Researcher: The target is signal peptidase I from Anaplasma phagocytophilum, and the binder is a 68-residue miniprotein. Every structure and every statement about binding here is a computer prediction, not a laboratory measurement.
Target sequence: MTLKGRVLYTPPKAGDVVVFRLPSDPSTSYIKRVIGLPGDSVQIKNGHLYINGKEMHYEVVGDFMDGDRAVRRYVETLYNGKSYEILDERENSSLDNTPVYKVPPGHIFVLGDNRDDSRDSRFVTEVGNIPIDNIIGKALIVVLSFQGSDGWFPFKIRADRILHKVR
Starting binder: MSDEILDVKPEPMPDGKRWLFIGKDKKGDKHVLIVEVAEDYAKNPELLKGVKLVVDENTGEIRRIDFP
The first trial makes two mutations in the binder, Gly28→Ser and Tyr41→Leu. Gly28, on strand 3, only grazes the target's Gln147. Tyr41, on helix 1, hydrogen-bonds to the target's Arg21 and rests against its Ile136. Does the double variant retain less affinity for the target than the working design?

Modeller: Yes, it is predicted to retain far less, so the working design stays as it was. The variant has no reliable predicted placement, which leaves no new contacts to read. Leucine's side chain cannot hydrogen-bond to Arg21, and that may contribute, but two mutations came together and neither can be singled out.

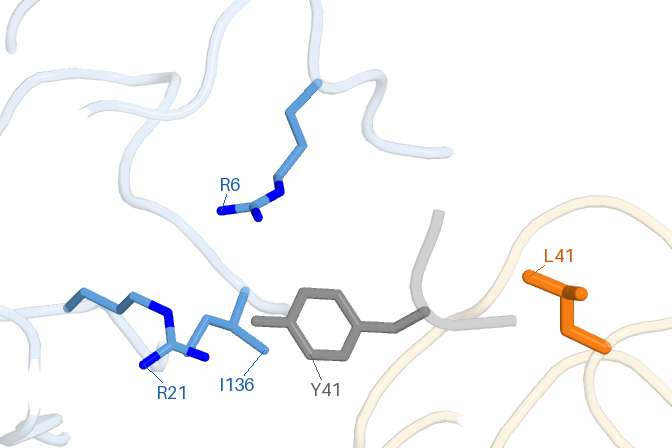
Tyr41→Leu, with the variant laid onto the earlier design's pose: old side chain gray, new one orange, and the target's Arg6, Arg21 and Ile136 blue. Only one of the repeated predictions is pictured each time, with dashes for its possible hydrogen bonds; the text counts only contacts that most of the models share.

Researcher: Next, Ile34→Val with Val37→Ile, both on the binder's strand 3. Ile34 pairs backbone to backbone with the target's Leu140 and Ile141, and its side chain lies on Ile141. Val37 lightly touches the target's Tyr9, Ile136 and Gly137. If the binder carried both, would its binding get stronger?

Modeller: No, predicted binding stays about the same, and neither mutation is carried forward. Val34 keeps the backbone pairing and rests on both Leu140 and Ile141, while Ile37 makes the same light touches as before. Trading one greasy side chain for another of similar size is probably too mild a change to matter here.

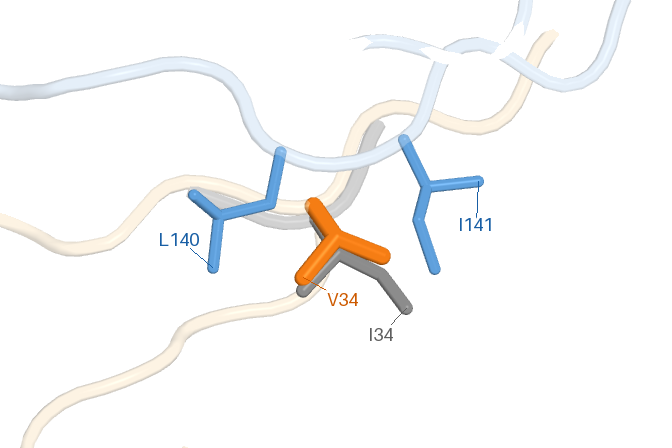
Ile34→Val beside the target's Leu140 and Ile141.

Researcher: Now Glu36→Leu alone, also on strand 3. Glu36 pairs through its backbone with the target's Lys138, lies against Tyr9 and Leu140, and hydrogen-bonds to Thr10. Can this mutation be regarded as beneficial for engaging the target?

Modeller: No, it is predicted to be detrimental, a plain step down, and Glu36 stays. Leu36 keeps the backbone pairing and its contact with Tyr9 and Leu140, but the hydrogen bond to Thr10 is gone. Leucine's side chain cannot form one, which may be part of the cost. Elsewhere, the binder's Glu39 comes away from Tyr9 and its Ile65 from the target's Ile31.

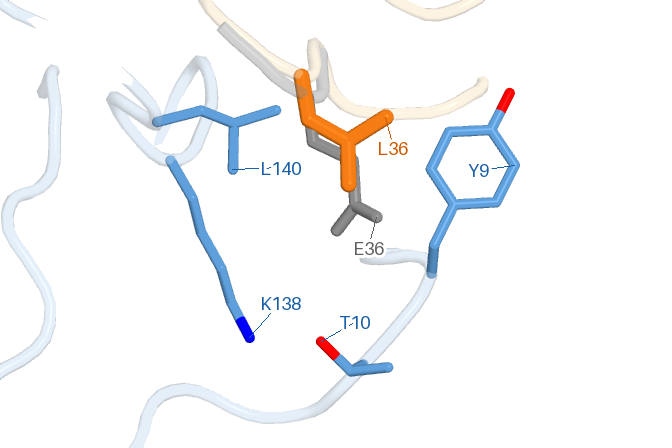
Glu36→Leu beside the target's Tyr9, Thr10, Lys138 and Leu140.

Researcher: The next pair is Lys17→Glu and Arg63→Ile. Lys17, in a loop, lies against the target's Tyr9. Arg63, on strand 5, forms a salt bridge with the target's Asp117. Would you expect this pair to loosen the binder's hold?

Modeller: Yes, the predicted hold loosens a great deal, and the working design is unchanged. Again the model finds no dependable pose, so there are no new contacts to compare. Isoleucine has no charge to offer Asp117, a likely handicap, but Lys17→Glu reverses a charge at the same time, and the two effects cannot be separated.

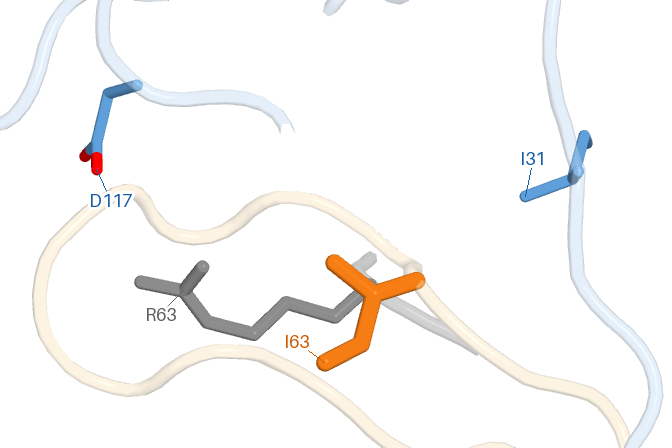
Arg63→Ile beside the target's Ile31 and Asp117.

Researcher: Glu36→Leu returns, this time with Glu61→Leu. Glu36 has the contacts described before. Glu61, in a loop, just brushes the target's Asn114. After both mutations, does the binder bind more or less avidly?

Modeller: Apparently neither; predicted binding looks about the same, and the working design keeps both glutamates. Leu36 again loses the hydrogen bond to Thr10 and keeps its other contacts. Leu61 now rests on the target's Asp113 and Asn114, and the binder's Thr59 on Leu87. The added contact at 61 may offset the cost seen with Leu36 alone, though Glu61→Leu has no trial of its own.

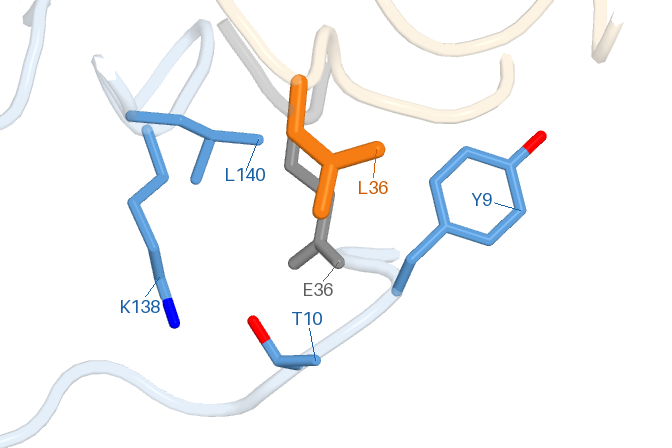
Glu36→Leu, from the pair with Glu61→Leu, beside the target's Tyr9, Thr10, Lys138 and Leu140.

Researcher: Gly60→Ala is a single mutation in a loop, where the glycine has no lasting contact with the target. Give me a call: keep, cut, or indifferent?

Modeller: Indifferent; predicted binding is flat, and Gly60 stays. Ala60 makes only slight contact with the target's Leu144. Such a small side chain probably adds too little surface to count.

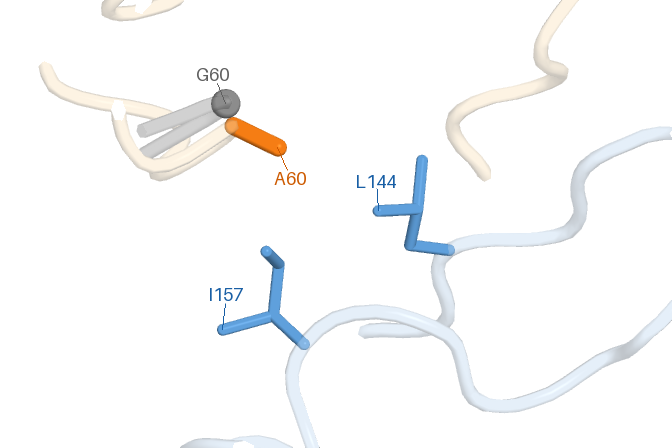
Gly60→Ala beside the target's Leu144 and Ile157.

Researcher: Back to helix 1, with Tyr41→Gln on its own. The tyrosine still hydrogen-bonds to the target's Arg21 and rests on Ile136. Does the variant retain less affinity than the working design?

Modeller: Yes, far less is the prediction, so Tyr41 stays. The variant has no trustworthy pose. Glutamine is polar and could in principle still hydrogen-bond, but it has no aromatic ring, so losing the ring may be what hurts. This time no second mutation shares the blame.

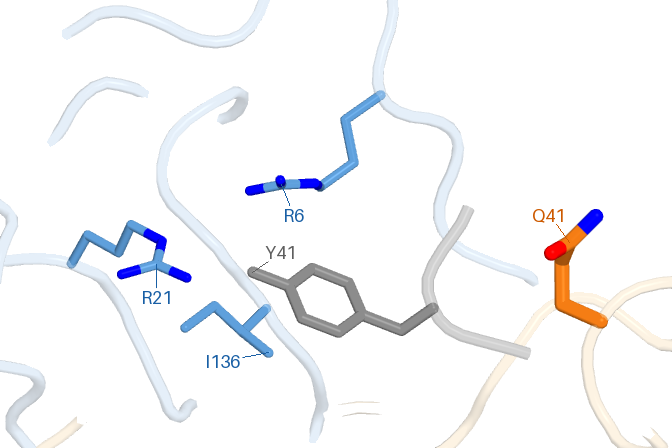
Tyr41→Gln, with the variant laid onto the earlier design's pose, beside the target's Arg6, Arg21 and Ile136.

Researcher: Position 34 again, now Ile34→Leu alone. The isoleucine pairs through its backbone with the target's Leu140 and Ile141 and lies on Ile141. If the binder carried leucine here, would its binding get stronger?

Modeller: Yes, much stronger by prediction, and Leu34 enters the working design. The backbone pairing holds, and the side chain now rests on both Leu140 and Ile141, though the binder's Ile65 loses its contact with Ile31. Val34 also reached both residues without any gain, so the contacts alone do not explain the improvement.

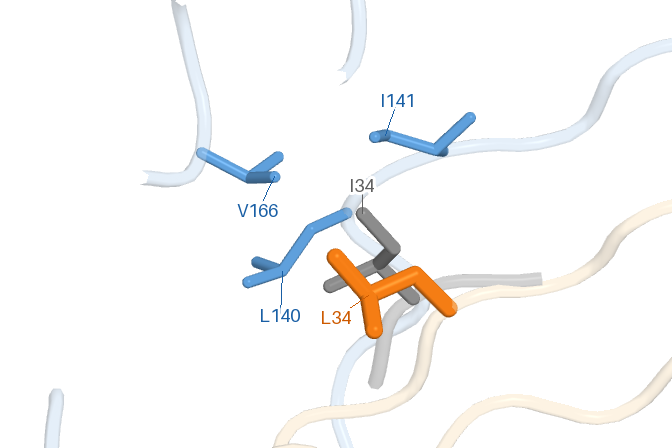
Ile34→Leu beside the target's Leu140, Ile141 and Val166.

Researcher: With Leu34 in place, the next trial combines Lys30→Ile and Asp40→Glu. Lys30, on strand 3, pairs backbone to backbone with the target's Ser145. Asp40, on helix 1, lies against the target's Arg6 and forms a salt bridge with it. Can the pair be regarded as beneficial?

Modeller: No, it is predicted to be detrimental, by a plain margin, and neither mutation is kept. Ile30 preserves the backbone pairing. Glu40 preserves the salt bridge but no longer lies against Arg6. These are small differences, and they do not show which mutation does the harm.

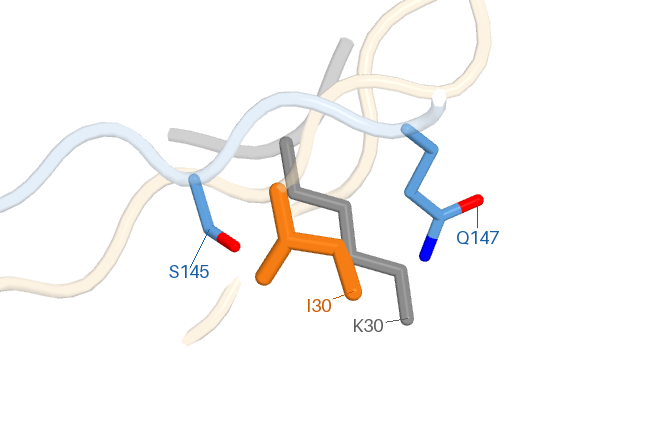
Lys30→Ile beside the target's Ser145 and Gln147.

Researcher: Two loop positions now, Lys27→Asn and Ile62→Met. Lys27 has no steady contact, and Ile62 lightly touches the target's Ile31 and Val142. Would you expect them to loosen the hold?

Modeller: Yes, the predicted hold is plainly looser, and the working design stays put. Asn27 still finds no steady partner, while Met62 rests on Ile31. The whole binder shifts, however. Its Phe21 gains Ile136, Lys30 gains Phe146 and Tyr41 gains Arg6, but Glu36 loses its bond to Thr10, and Arg63 loses both its backbone pairing with Ile31 and its salt bridge with Asp117. Losing that charge pair may weigh heavily, whichever mutation causes the shift.

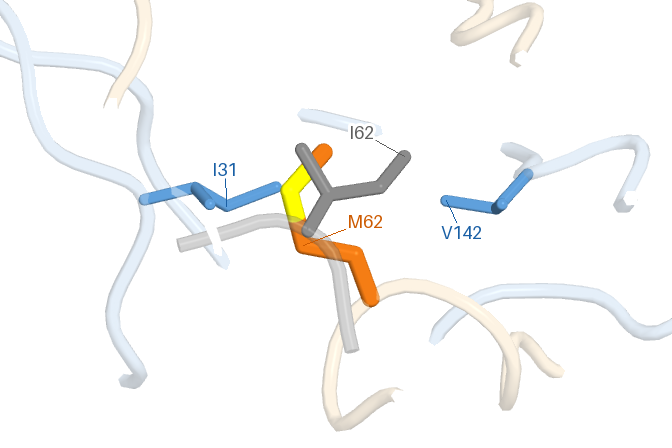
Ile62→Met beside the target's Ile31 and Val142.

Researcher: Arg64→Thr, alone on strand 5. The arginine lies against the target's Tyr30. After this mutation, does the binder bind more or less avidly?

Modeller: Much less avidly, the prediction says, so Arg64 stays. Thr64's side chain hydrogen-bonds to the backbone of the target's Ser29, but the contact with Tyr30 is lost, and so is the neighbouring salt bridge between Arg63 and Asp117. Threonine is much shorter than arginine and probably covers too little of the tyrosine.

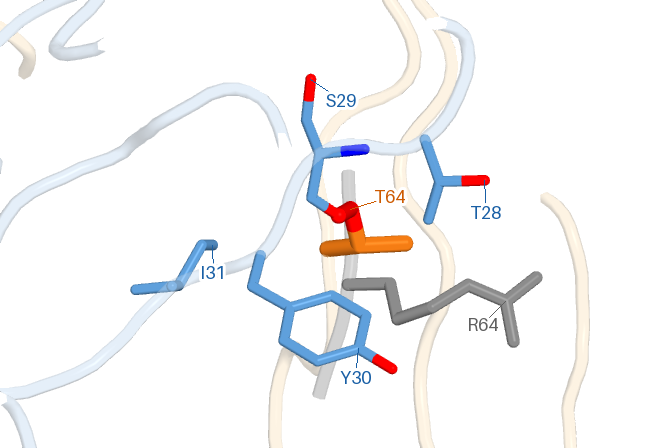
Arg64→Thr beside the target's Thr28, Ser29, Tyr30 and Ile31.

Researcher: Next, two arginines become tyrosines: Arg18→Tyr and Arg63→Tyr. Arg18, on strand 2, lies on the target's Leu140. Arg63 pairs through its backbone with Ile31, and its side chain both hydrogen-bonds to the backbone of Asp117 and forms a salt bridge with that residue. Keep, cut, or indifferent?

Modeller: Cut; predicted binding is far worse. Tyr18 has no steady contact, and Tyr63 keeps only the backbone pairing. The binder's Ala38, Asp40 and Leu47 pick up the target's Gly5, Lys4 and Leu3, which evidently does not compensate. Tyrosine lacks the positive charge that answers Asp117, a likely factor, though the share due to Arg18 is unknown.

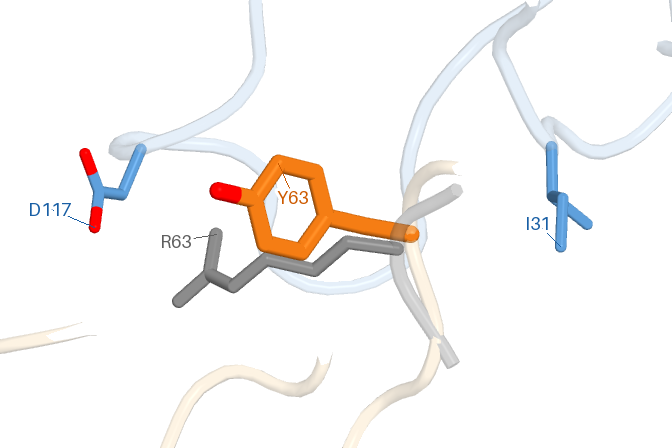
Arg63→Tyr beside the target's Ile31 and Asp117.

Researcher: Tyr41→Leu comes back, paired with Ile62→Leu. Tyr41 still contacts the target's Arg21 and Ile136, and Ile62 still lightly touches Ile31 and Val142. Does this variant retain less affinity than the working design?

Modeller: Yes, less, by a plain predicted margin, and both original residues stay. Leu41 remains on Ile136 without the hydrogen bond to Arg21, and Leu62 rests on Ile31. Arg63's backbone pairing with Ile31 disappears. The missing polar contact at 41 is a plausible reason, but Leu62 may share in the loss.

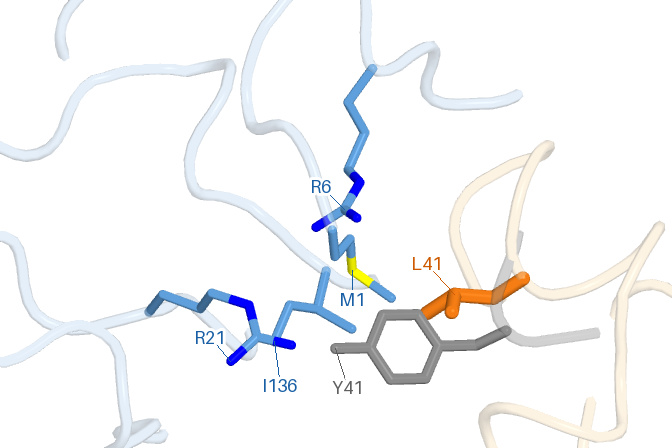
Tyr41→Leu beside the target's Met1, Arg6, Arg21 and Ile136.

Researcher: Ile62→Met reappears, now with Val54→Tyr. Val54, on strand 4, has no steady contact with the target, and Ile62 has the same light ones. Would the pair make binding stronger?

Modeller: Yes, plainly stronger by prediction, so the working design now carries Leu34, Tyr54 and Met62. Tyr54 still has no steady contact, while Met62 settles on the target's Val142. On strand 5, Arg64 gains Thr28, Ile65 regains Ile31, and Asp66's side chain hydrogen-bonds to the backbone of Ser29. Met62 fared poorly alongside Asn27, and neither of the present mutations has been tried alone, so the credit stays shared.

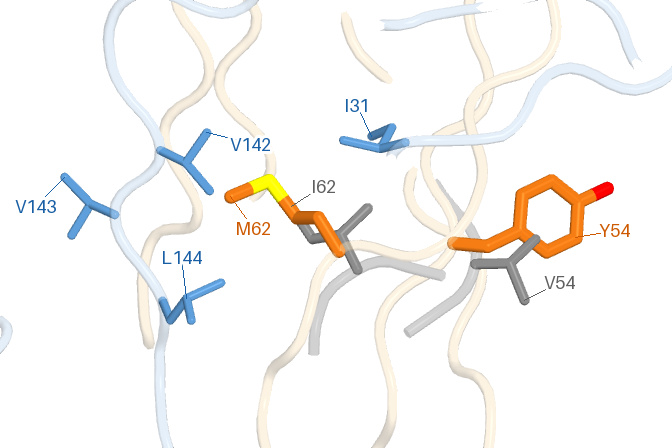
Ile62→Met and Val54→Tyr beside the target's Ile31, Val142, Val143 and Leu144.

Researcher: From that design, Arg63→Val and Asp66→Ile. Arg63 has its backbone pairing with Ile31 and its two side-chain links to Asp117; the binder's Asp66 has its bond to the backbone of Ser29. Is the pair beneficial?

Modeller: No, it is predicted to be strongly detrimental, and the working design stands. Val63 barely meets the target's Tyr30 and Ile31, and Ile66 barely meets Ser27. Contacts from the binder's Val32, Asn58 and Thr59 to the target's Val143, Asp66 and Phe64 also vanish. Both new side chains are uncharged and greasy, so the polar links of the old ones are likely missed.

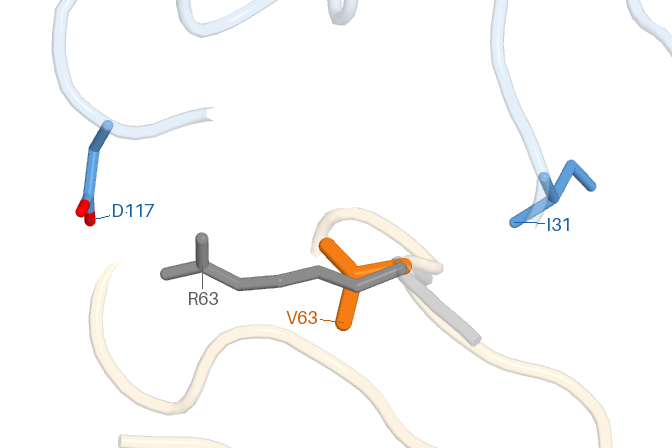
Arg63→Val, from the pair with Asp66→Ile, beside the target's Ile31 and Asp117.

Researcher: Then Arg63→Val by itself, with the same arginine contacts at stake. Would you expect it to loosen the hold?

Modeller: Yes, plainly, in the prediction, and Arg63 stays. Val63 again makes only faint contact with Tyr30 and Ile31, and Val32 loses Val143. Valine has no charge to pair with Asp117, which probably accounts for part of the loss. The drop is smaller than with Ile66 alongside, which suggests that replacing the binder's Asp66 carries a cost of its own.

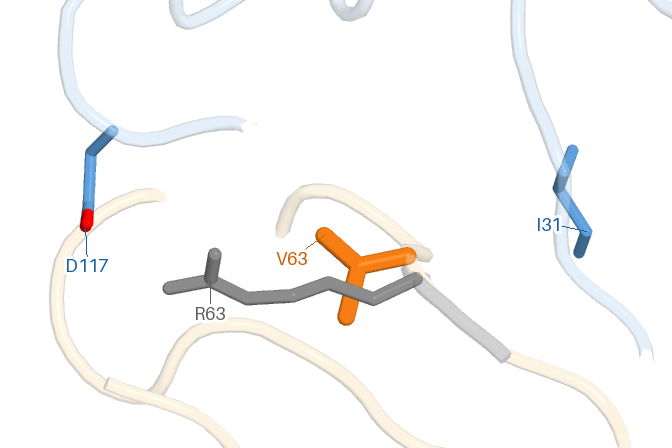
Arg63→Val as a single mutation beside the target's Ile31 and Asp117.

Researcher: Now Ile22→Phe with Arg64→Phe. Ile22, on strand 2, lightly touches the target's Arg167, and Arg64 lies against Thr28 and Tyr30. Does the binder bind more or less avidly?

Modeller: Much less avidly, it is predicted, and neither mutation is kept. The binder shifts. Phe22 only grazes the target's Phe155, and Phe64 has no steady contact. The binder's Glu11 also loses a salt bridge with Arg167. An aromatic ring does not seem to replace arginine's long, charged side chain at 64, though Phe22 may be partly responsible.

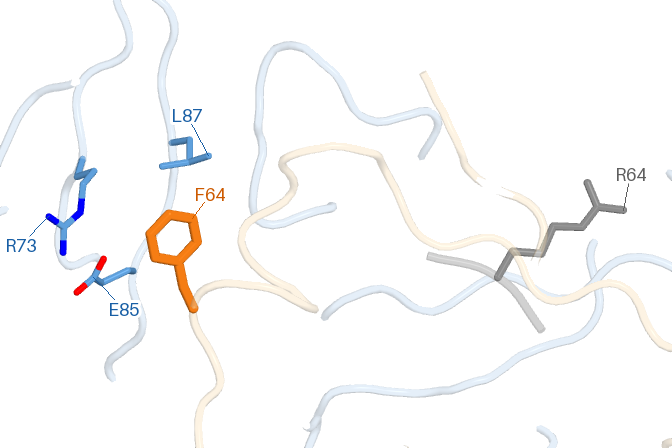
Arg64→Phe, with the old binder laid onto the new pose, beside the target's Arg73, Glu85 and Leu87.

Researcher: Which design stands at the end of the series?

Modeller: The one with Ile34→Leu, Val54→Tyr and Ile62→Met. It is predicted to bind far more strongly than the starting design.
Final binder: MSDEILDVKPEPMPDGKRWLFIGKDKKGDKHVLLVEVAEDYAKNPELLKGVKLYVDENTGEMRRIDFP

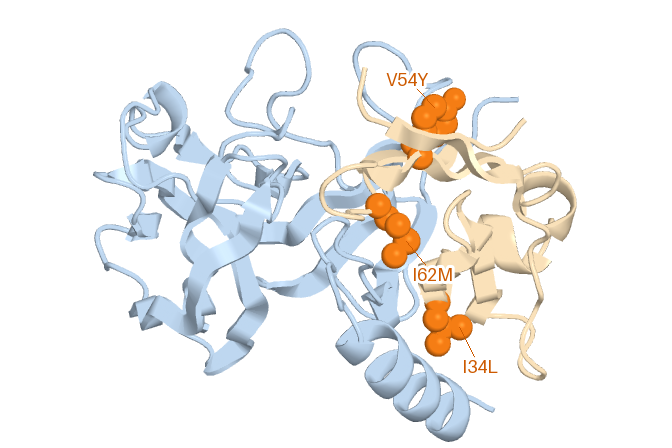
The whole final complex, target pale blue and binder pale orange, with the side chains that differ from the start as orange spheres.

Researcher: What does this target want from a binder?

Modeller: The predictions favor a strand that pairs along the target's backbone from Ile136 to Val143, as the binder's strand 3 does. At position 34 on that strand they favor leucine, over the greasy surface of Leu140 and Ile141; valine, tried alongside another mutation, brought no gain over isoleucine. Glutamate is the safer choice at 36, since leucine alone cost binding but came out even with Leu61.

Position 41 calls for tyrosine, which combines a ring with a hydrogen bond to Arg21. Glutamine alone failed badly, and leucine did worse in both of its pairings. Position 63 calls for arginine, facing Asp117: valine alone cost binding, and isoleucine, tyrosine and valine all did badly in pairs. Position 64 also favors arginine, against Tyr30, since threonine alone was much worse and phenylalanine did no better in a pair.

Avoid trading those polar or charged side chains for greasy ones, and be wary of replacing the binder's Asp66. Tyr54 and Met62 are worth keeping together, but their separate value is unresolved. Whether any of these designs truly binds remains to be tested.